# Designing a minibinder against a response regulator domain

The site on this response regulatory domain-containing protein from Alphaproteobacteria poses a mixed chemical problem. Isoleucine, leucine and alanine form nonpolar patches among arginines and acidic side chains, with a strand's backbone running between helices. A binder has to cover the patches without stranding a charge or burying an unpaired polar group.

Target sequence: MSLPVPACPPDTELPDAIVRKTVLVIDDDITHRAVICRVADRAGFAAIGAETVEDAELLLGSHQFDCVTLDISLGARSGYDVLKALAKLGFDKPVLIVSGLDVAACRDAAEAARRLALDAVDPLQKPIDPAALRVRLDAARRRPGHIAV

Starting minibinder, 92 residues: QKILVIEVEVPAGASDDEEDAARDAAAKAVLEEQGLKPLAKEVEEHGFFAQSRLKRVDGKLVYIQFFRDKGKYYTLVLLISDANAPPFRFRQ

Predicted complex (target, then binder):
């Protein structure tokens, strides 16, 4: 079956899923990514996964996300490349670093994100505690993107 | 590029686990119908959230997203396109 479609379908062709807040879940481990997506679904997000930096960059270029969770240890390319891409795009929504690295490395990655002017929240170390992840996601969902000072 | 939109009905009063089972079954069935058996097997092993992602398979981009729509219904969106095509956008 072949459809002659434009590069981007009209808004009215798809379910109104964008009304829900969306989270991009960047992790190359199928089990960890599925856990994060499940918690995000329960927290009221539409979750979209990416297992590579390339896929994450593609999705970031074509979607507006309300939150990003990022495993800093992404196979052959560093999750720091994702942080740089987010900064270049002016991404102003919460970024949650989730990693199997030690506590100091997780903290260093969050500090690097903040130096790039990203809204890096308190990171999480793997193995992921679903309750702790839910707290982070609930807080991110309550951020409407802007509150006047 | 091919876009399939599939509505999944769940039983009245379904638990979270029963809803997930219905979404698992629908995801598996559509992936098998589209000739994507390895991805369907991942749903069997890890649940449907394993396929809530962008994936490159045999020179194609396969993208699946799951939403809850109006209570009892879930929508599965399956996009299959050329691996080099930009992904579709949701409504802004």
């Amino acid at each position: 079956m072949s459809l002659p479609v434009p590069a981007c379908p009209p808004d009215t062709e798809l379910p109104d899923a964008i009304v829900r807040k969306t989270v991009l879940v960047i992790d190359d481990d199928i089990t960890h990514r599925a856990v994060i997506c499940r918690v995000a679904d329960r927290a009221g997000f539409a979750a979209i996964g990416a297992e590579t930096v390339e896929d994450a960059e593609l999705l970031l270029g074509s979607h507006q996300f309300d939150c990003v969770t990022l495993d800093i240890s992404l196979g052959a390319r560093s999750g720091y490349d994702v942080l740089k891409a987010l900064a270049k795009l002016g991404f102003d929504k919460p970024v949650l670093i989730v990693s199997g690295l030690d506590v100091a490395a997780c903290r260093d990655a969050a500090e690097a994100a903040r130096r790039l002017a990203l809204d890096a929240v308190d990171p999480l170390q793997k193995p992921i505690d679903p309750a702790a992840l839910r707290v982070r996601l609930d807080a991110a969902r309550r951020r409407p993107g802007h509150i006047a000072v | 590029q091919k876009i399939l939109v599939i509505e999944v009905e769940v039983p009245a009063g379904a638990s979270d686990d029963e809803e997930d089972a219905a979404r698992d079954a629908a995801a598996k069935a559509v992936l098998e119908e589209q000739g994507l058996k390895p991805l369907a097997k991942e749903v069997e092993e890890h649940g449907f959230f394993a396929q809530s992602r962008l994936k490159r398979v045999d020179g194609k981009l396969v993208y699946i997203q799951f939403f809850r729509d109006k209570g009892k219904y879930y929508t599965l969106v399956l996009l299959i396109s050329d691996a080099n095509a930009p992904p579709f956008r949701f409504r802004q």

Every structure and outcome here is computed from models of the complex, and none is measured. Replacements are always in the binder, and each mutant is built on the running best and compared with it.

## 1. F66Q

Predicted binding affinity following F66Q turns out lower. Binder F66, on the third strand, has no steady target contact, and the glutamine only grazes target R20. The pose shifts and binder V5 leaves target P15. The phenylalanine may matter indirectly, by supporting the binder's fold.

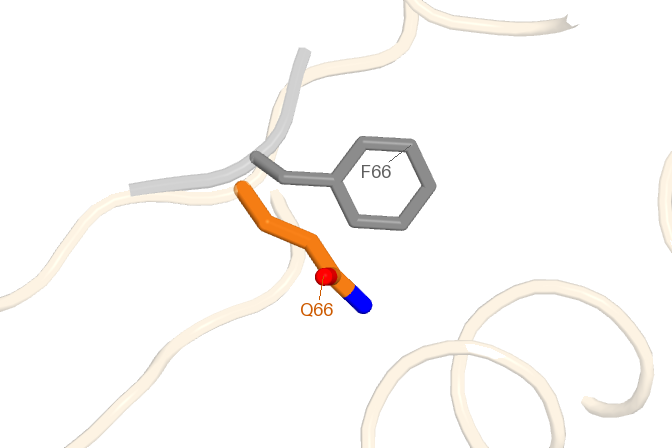
F66Q, with the old side chain gray and the new one orange; target residues, blue in close-ups, are too distant to be drawn here. The close-ups each come from a single predicted structure, whose polar contacts are dashed; some don't hold up in repeat predictions, and the text doesn't count them.

## 2. F67R + F90Y

F67R + F90Y likely disfavors complex formation, and strongly. Binder F67, on the third strand, rests against target P15 and A17, while loop residue F90 lies on target I18 and H63. The mutant cannot be placed reliably on the target. A charge or a hydroxyl could be costly on these largely nonpolar surfaces, but the two effects cannot be separated.

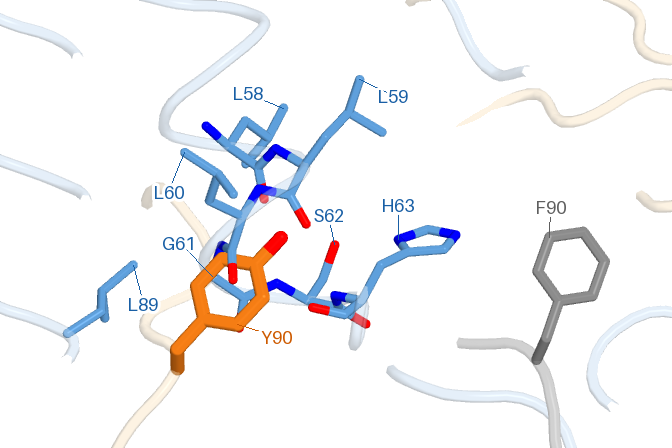
F90Y laid onto the earlier design's pose, near target L58, L59, S62 and H63.

## 3. K55E + P87A

The predicted affinity of the K55E + P87A variant, set against the running best, comes out far behind. Binder K55, on the second strand, forms a salt bridge with target E51, and loop residue P87 sits against target L58 and S62. No trustworthy binding position emerges for the mutant. Glutamate would repel E51, and alanine gives up proline's rigidity and some surface, so either could contribute.

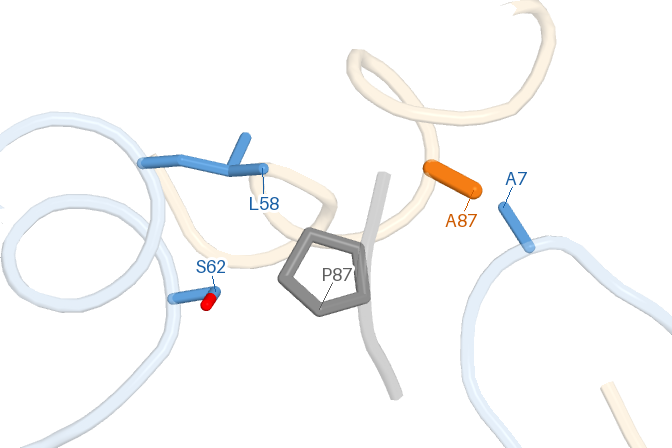
P87A laid onto the earlier design's pose, near target A7, L58 and S62.

## 4. L54P

It would seem from the models that L54P leaves affinity for the target higher. In the binder loop before the second strand, leucine touches target L58 and L59, whereas proline keeps only L59. As the pose shifts, binder D16 gains a hydrogen bond involving backbone with target R42, and binder F88 leaves target L14. Proline restricts the backbone and may hold this loop in a shape suited to the site. L54P is carried forward.

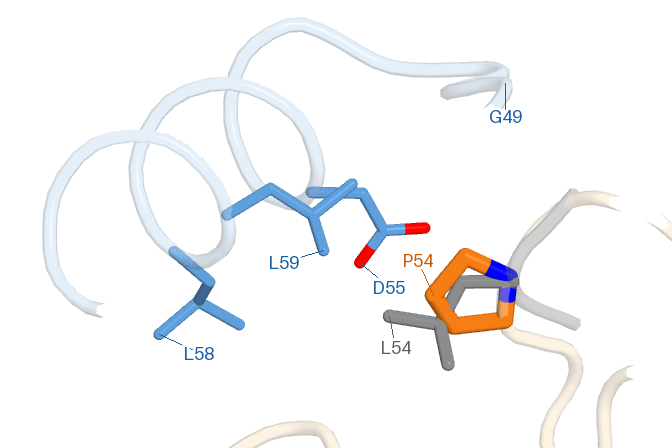
L54P beside target G49, D55, L58 and L59.

## 5. D16W + F48R + R91L

Let's talk about D16W + F48R + R91L. It is predicted to hurt binding badly. Binder D16, in the first helix, engages target R42 through a salt bridge, a hydrogen bond and packing, and tryptophan keeps none of this. Binder position 48 has no steady contact before or after. In a different pose, the previously unengaged binder position 91 puts its leucine against target V53, E57 and A85. Losing the charge pair is a plausible cost, though it is not tested alone.

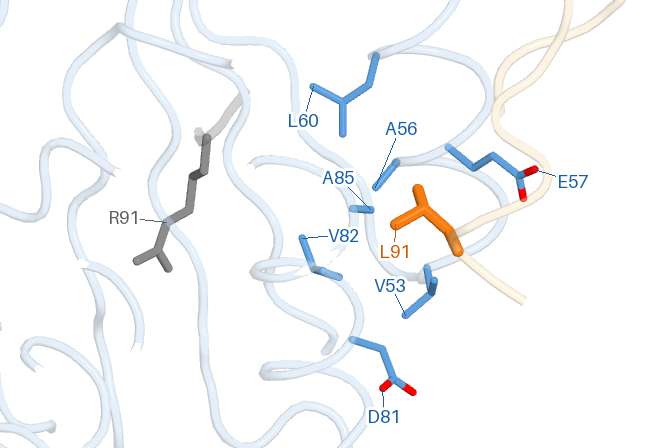
R91L, with the old binder laid onto the new pose, near target V53, E57 and A85.

## 6. F88Y

Computed affinity following F88Y turns out lower. Binder F88, in the C-terminal loop, has a backbone-mediated hydrogen bond with target H63, while tyrosine holds no steady contact. The pose shifts, and binder Q92 bonds to the backbone of target Q64 without making up the loss. The added hydroxyl may keep the loop from settling in its earlier position.

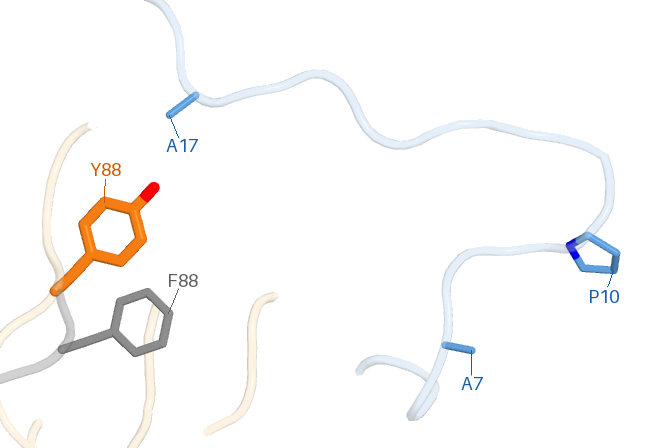
F88Y with target A7, P10 and A17.

## 7. R53S + P54I + Q65R

R53S + P54I + Q65R likely disfavors complex formation by a wide margin. Binder R53 lies against target G49 and E51 and pairs with E51's charge, despite sitting near the positive target R33. Serine merely brushes G49. Isoleucine keeps the proline's contact with target L59, but arginine at binder position 65 loses the glutamine's hydrogen bond to the backbone of target A47. The mutant adopts a different pose, perhaps because polar contacts and loop rigidity go together.

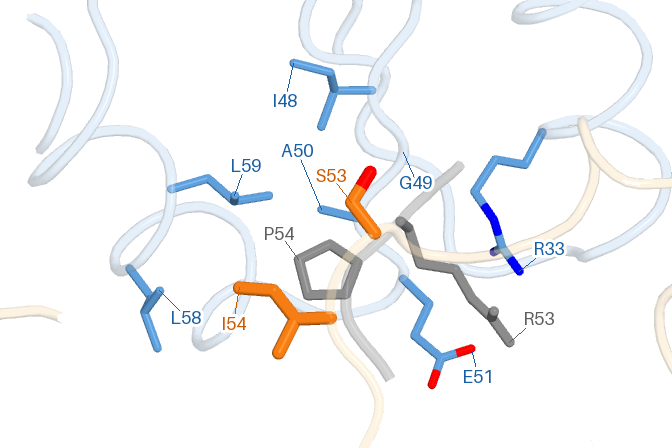
R53S + P54I near target R33, G49, E51 and L59.

## 8. S52A + Y63M + Y73F

The modelled affinity of the S52A + Y63M + Y73F variant, set against the running best, comes out ahead. Binder position 52 keeps its hydrogen bond to target G49, which joins backbone to backbone and needs no serine hydroxyl. On the binder's third strand, Y63 has no steady contact at this stage, while methionine reaches target I48. Binder position 73 stays out of contact.

The pose shifts, with binder H46 gaining a hydrogen bond to target T31 and binder F88 losing its bond to target H63. Flexible, nonpolar methionine suits an isoleucine surface, but the credit belongs to the set. All three replacements are carried forward.

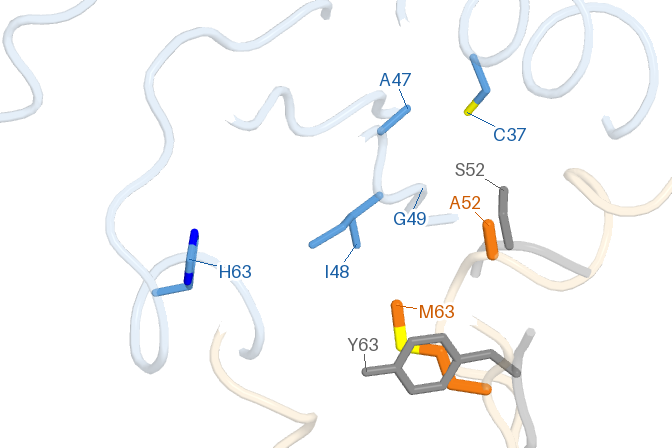
S52A + Y63M near target A47, I48 and G49.

## 9. I6S + I64P

It would seem that I6S + I64P leaves predicted affinity for the target much lower. Binder I6, on the first strand, touches target P4, and serine does not. Binder position 64 makes no steady contact either way, yet the links from binder H46 to target T31 and from binder K55 to target E51 disappear. Proline lacks a backbone NH and could distort the third strand.

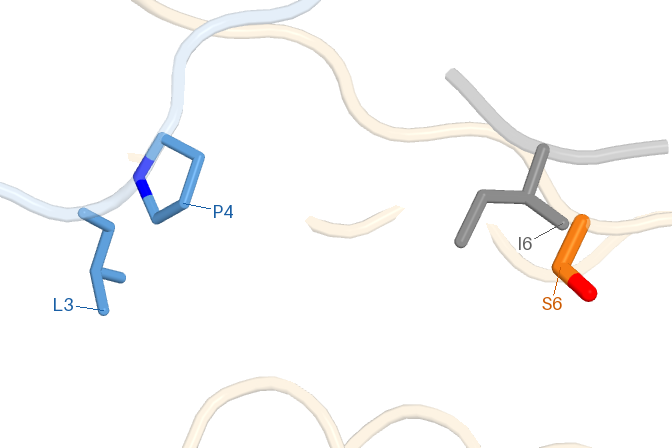
I6S beside target L3 and P4.

## 10. I6S + P87Y

Let's talk about I6S + P87Y. It is expected to help binding to the target. Serine again gives up target P4. Binder P87 lies on target L58 and L59, whereas tyrosine only skims target L14. Its neighbors take up contacts instead, with binder P86 meeting target L59 and binder F88 meeting target H63.

The gain may come from this resettled loop. Since I6S is tolerated here, I64P becomes the likelier cause of the previous mutant's decline. I6S + P87Y is carried forward.

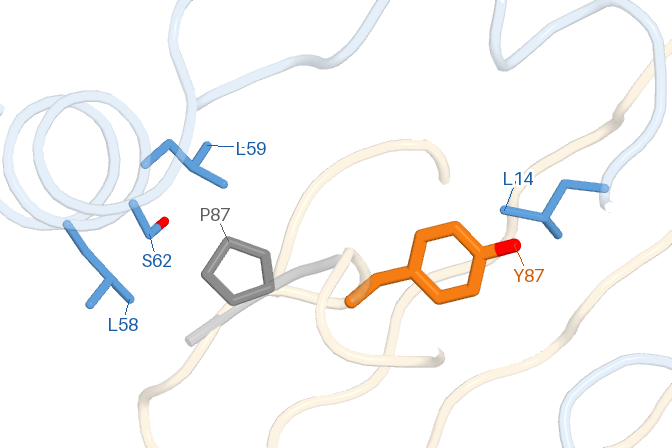
P87Y with target L14, L58, L59 and S62.

## 11. D16N + A50L + L61H

Predicted affinity following D16N + A50L + L61H turns out far lower. Binder D16 pairs with target R42, loop residue A50 fits against target I30, and strand residue L61 lightly touches target L58. The model finds no dependable arrangement for the mutant. Asparagine removes the negative charge, leucine may crowd alanine's space, and histidine adds polarity, so the cause remains open.

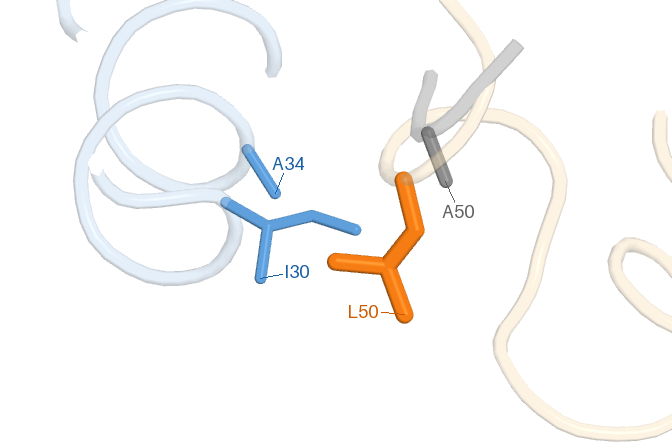
A50L laid near target I30 and A34.

## 12. K55R + F66Q

K55R + F66Q likely disfavors complex formation considerably. Arginine keeps the positive charge of binder K55 but not its salt bridge to target E51, and the glutamine just grazes target D41. In the shifted pose, binder D16, E42 and H46 lose interactions with target R42, I30 and T31, respectively. F66Q has already lowered predicted affinity alone, so arginine cannot simply take the blame.

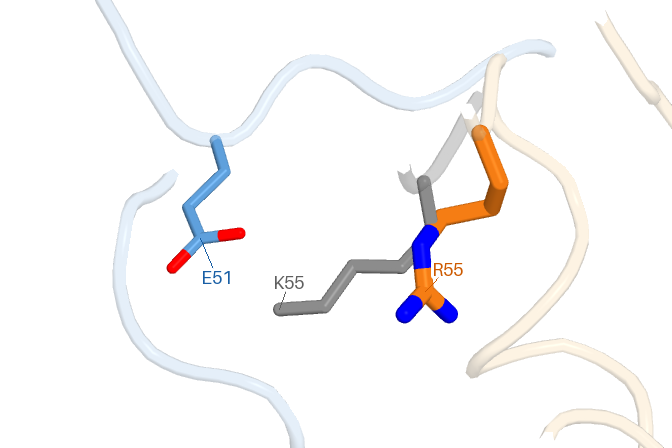
K55R beside target E51.

## 13. F49L + A52V + F66N

The computed affinity of the F49L + A52V + F66N variant, set against the running best, comes out well behind. Binder F49 spreads its ring over target A34, C37, R38 and D41, while the smaller leucine covers only C37 and R38. Valine keeps the backbone bond to target G49 and adds contact with target I48. Binder position 66 remains unengaged. The pose shifts and binder H46 loses its bond to target T31. Reduced helix coverage and another polar residue at 66 are both plausible costs.

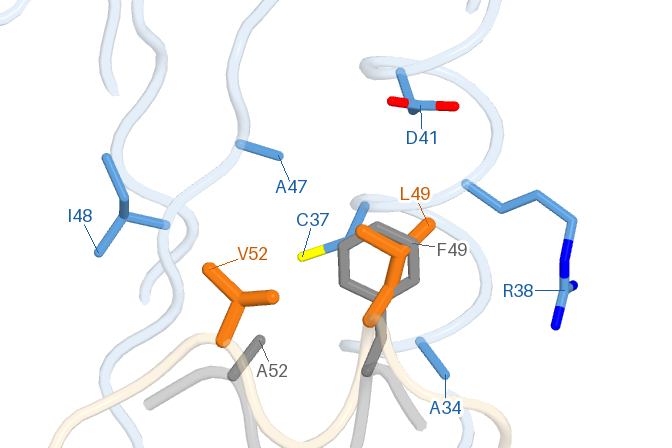
F49L + A52V near target A34, C37, R38, D41 and I48.

## 14. F66Q

It would seem that F66Q, now on the current running best, leaves modelled affinity much lower. Neither side chain holds a steady target contact, so direct contacts do not explain the drop. The pose shifts, taking binder P86 off target L59 and binder R23 away from the like charge of target R42. This again suggests a structural role for F66, and F66Q alone could account for the decline in mutant 12.

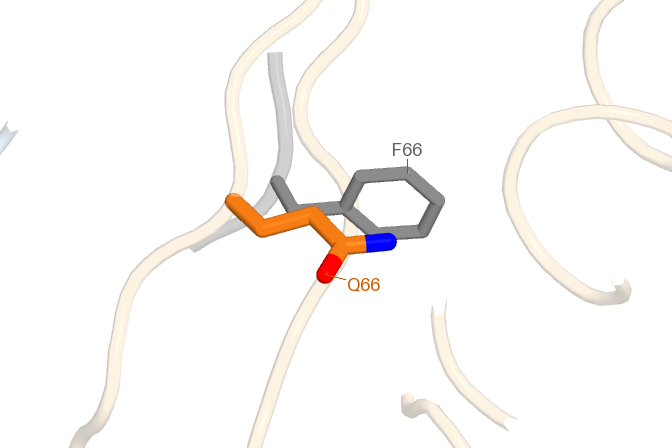
F66Q, with no target residue near enough to be drawn.

## 15. D20A + F48L + F49L

Let's talk about D20A + F48L + F49L. It is predicted to hurt binding severely. Binder D20, in the first helix, forms salt bridges with target R38 and R42. Binder F48 brushes R38, and binder F49 covers the same target helix from A34 to D41. The mutant yields no convincing placement. Removing the charge and both rings probably weakens the grip on this helix, though their shares are unknown.

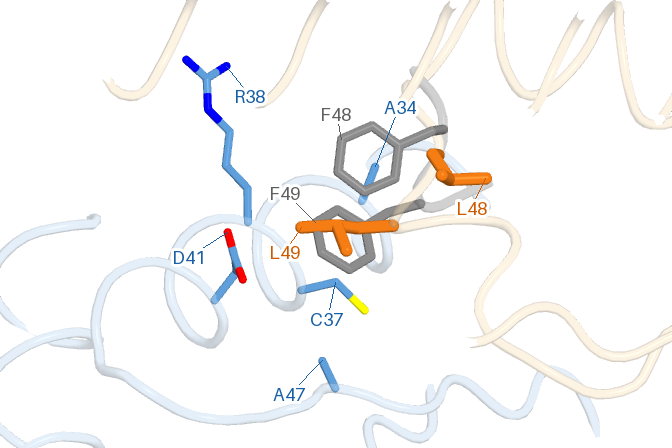
F48L + F49L laid near target A34, C37, R38 and D41.

## What the predictions favor

The best design is mutant 10, which carries I6S + S52A + L54P + Y63M + Y73F + P87Y. Its interface is modelled with confidence, and its predicted binding is far better than the starting design's.

Final sequence: QKILVSEVEVPAGASDDEEDAARDAAAKAVLEEQGLKPLAKEVEEHGFFAQARPKRVDGKLVMIQFFRDKGKFYTLVLLISDANAPYFRFRQ

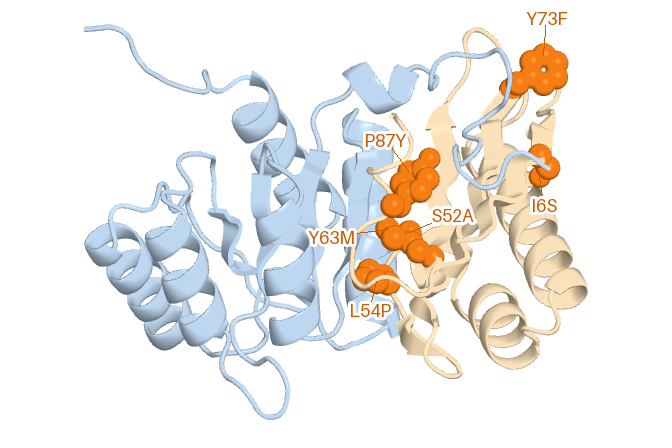
The final complex, with the target pale blue, the binder pale orange and side chains that differ from the start as orange spheres.

The predictions favor matched charges around nonpolar contacts. Acidic binder D16 and D20 face target R42, with D20 also reaching R38. Basic binder R23 meets target D41, and binder R53 and K55 meet target E51. Between these regions, the binder offers a broad ring at 49 for the target helix, small alanine at 50 for target I30, and histidine at 46 for target T31. Support for these choices comes from modelled contacts and combined replacements, not from single changes.

Along the target's strand, the favored design pairs the backbone of binder A52 with target G49 and covers target I48 with binder M63 and F88. Binder P54 and P86 rest on target L59, and binder F67 on target P15. Single replacements support proline over leucine at 54, and phenylalanine at both 66 and 88.

The predictions argue against polar amides at binder position 66, even though it makes no steady target contact, and against tyrosine at 88. More tentatively, they discourage proline at 64, shrinking the ring at 49, and removing or reversing the charges that pair with target R38, R42 and E51.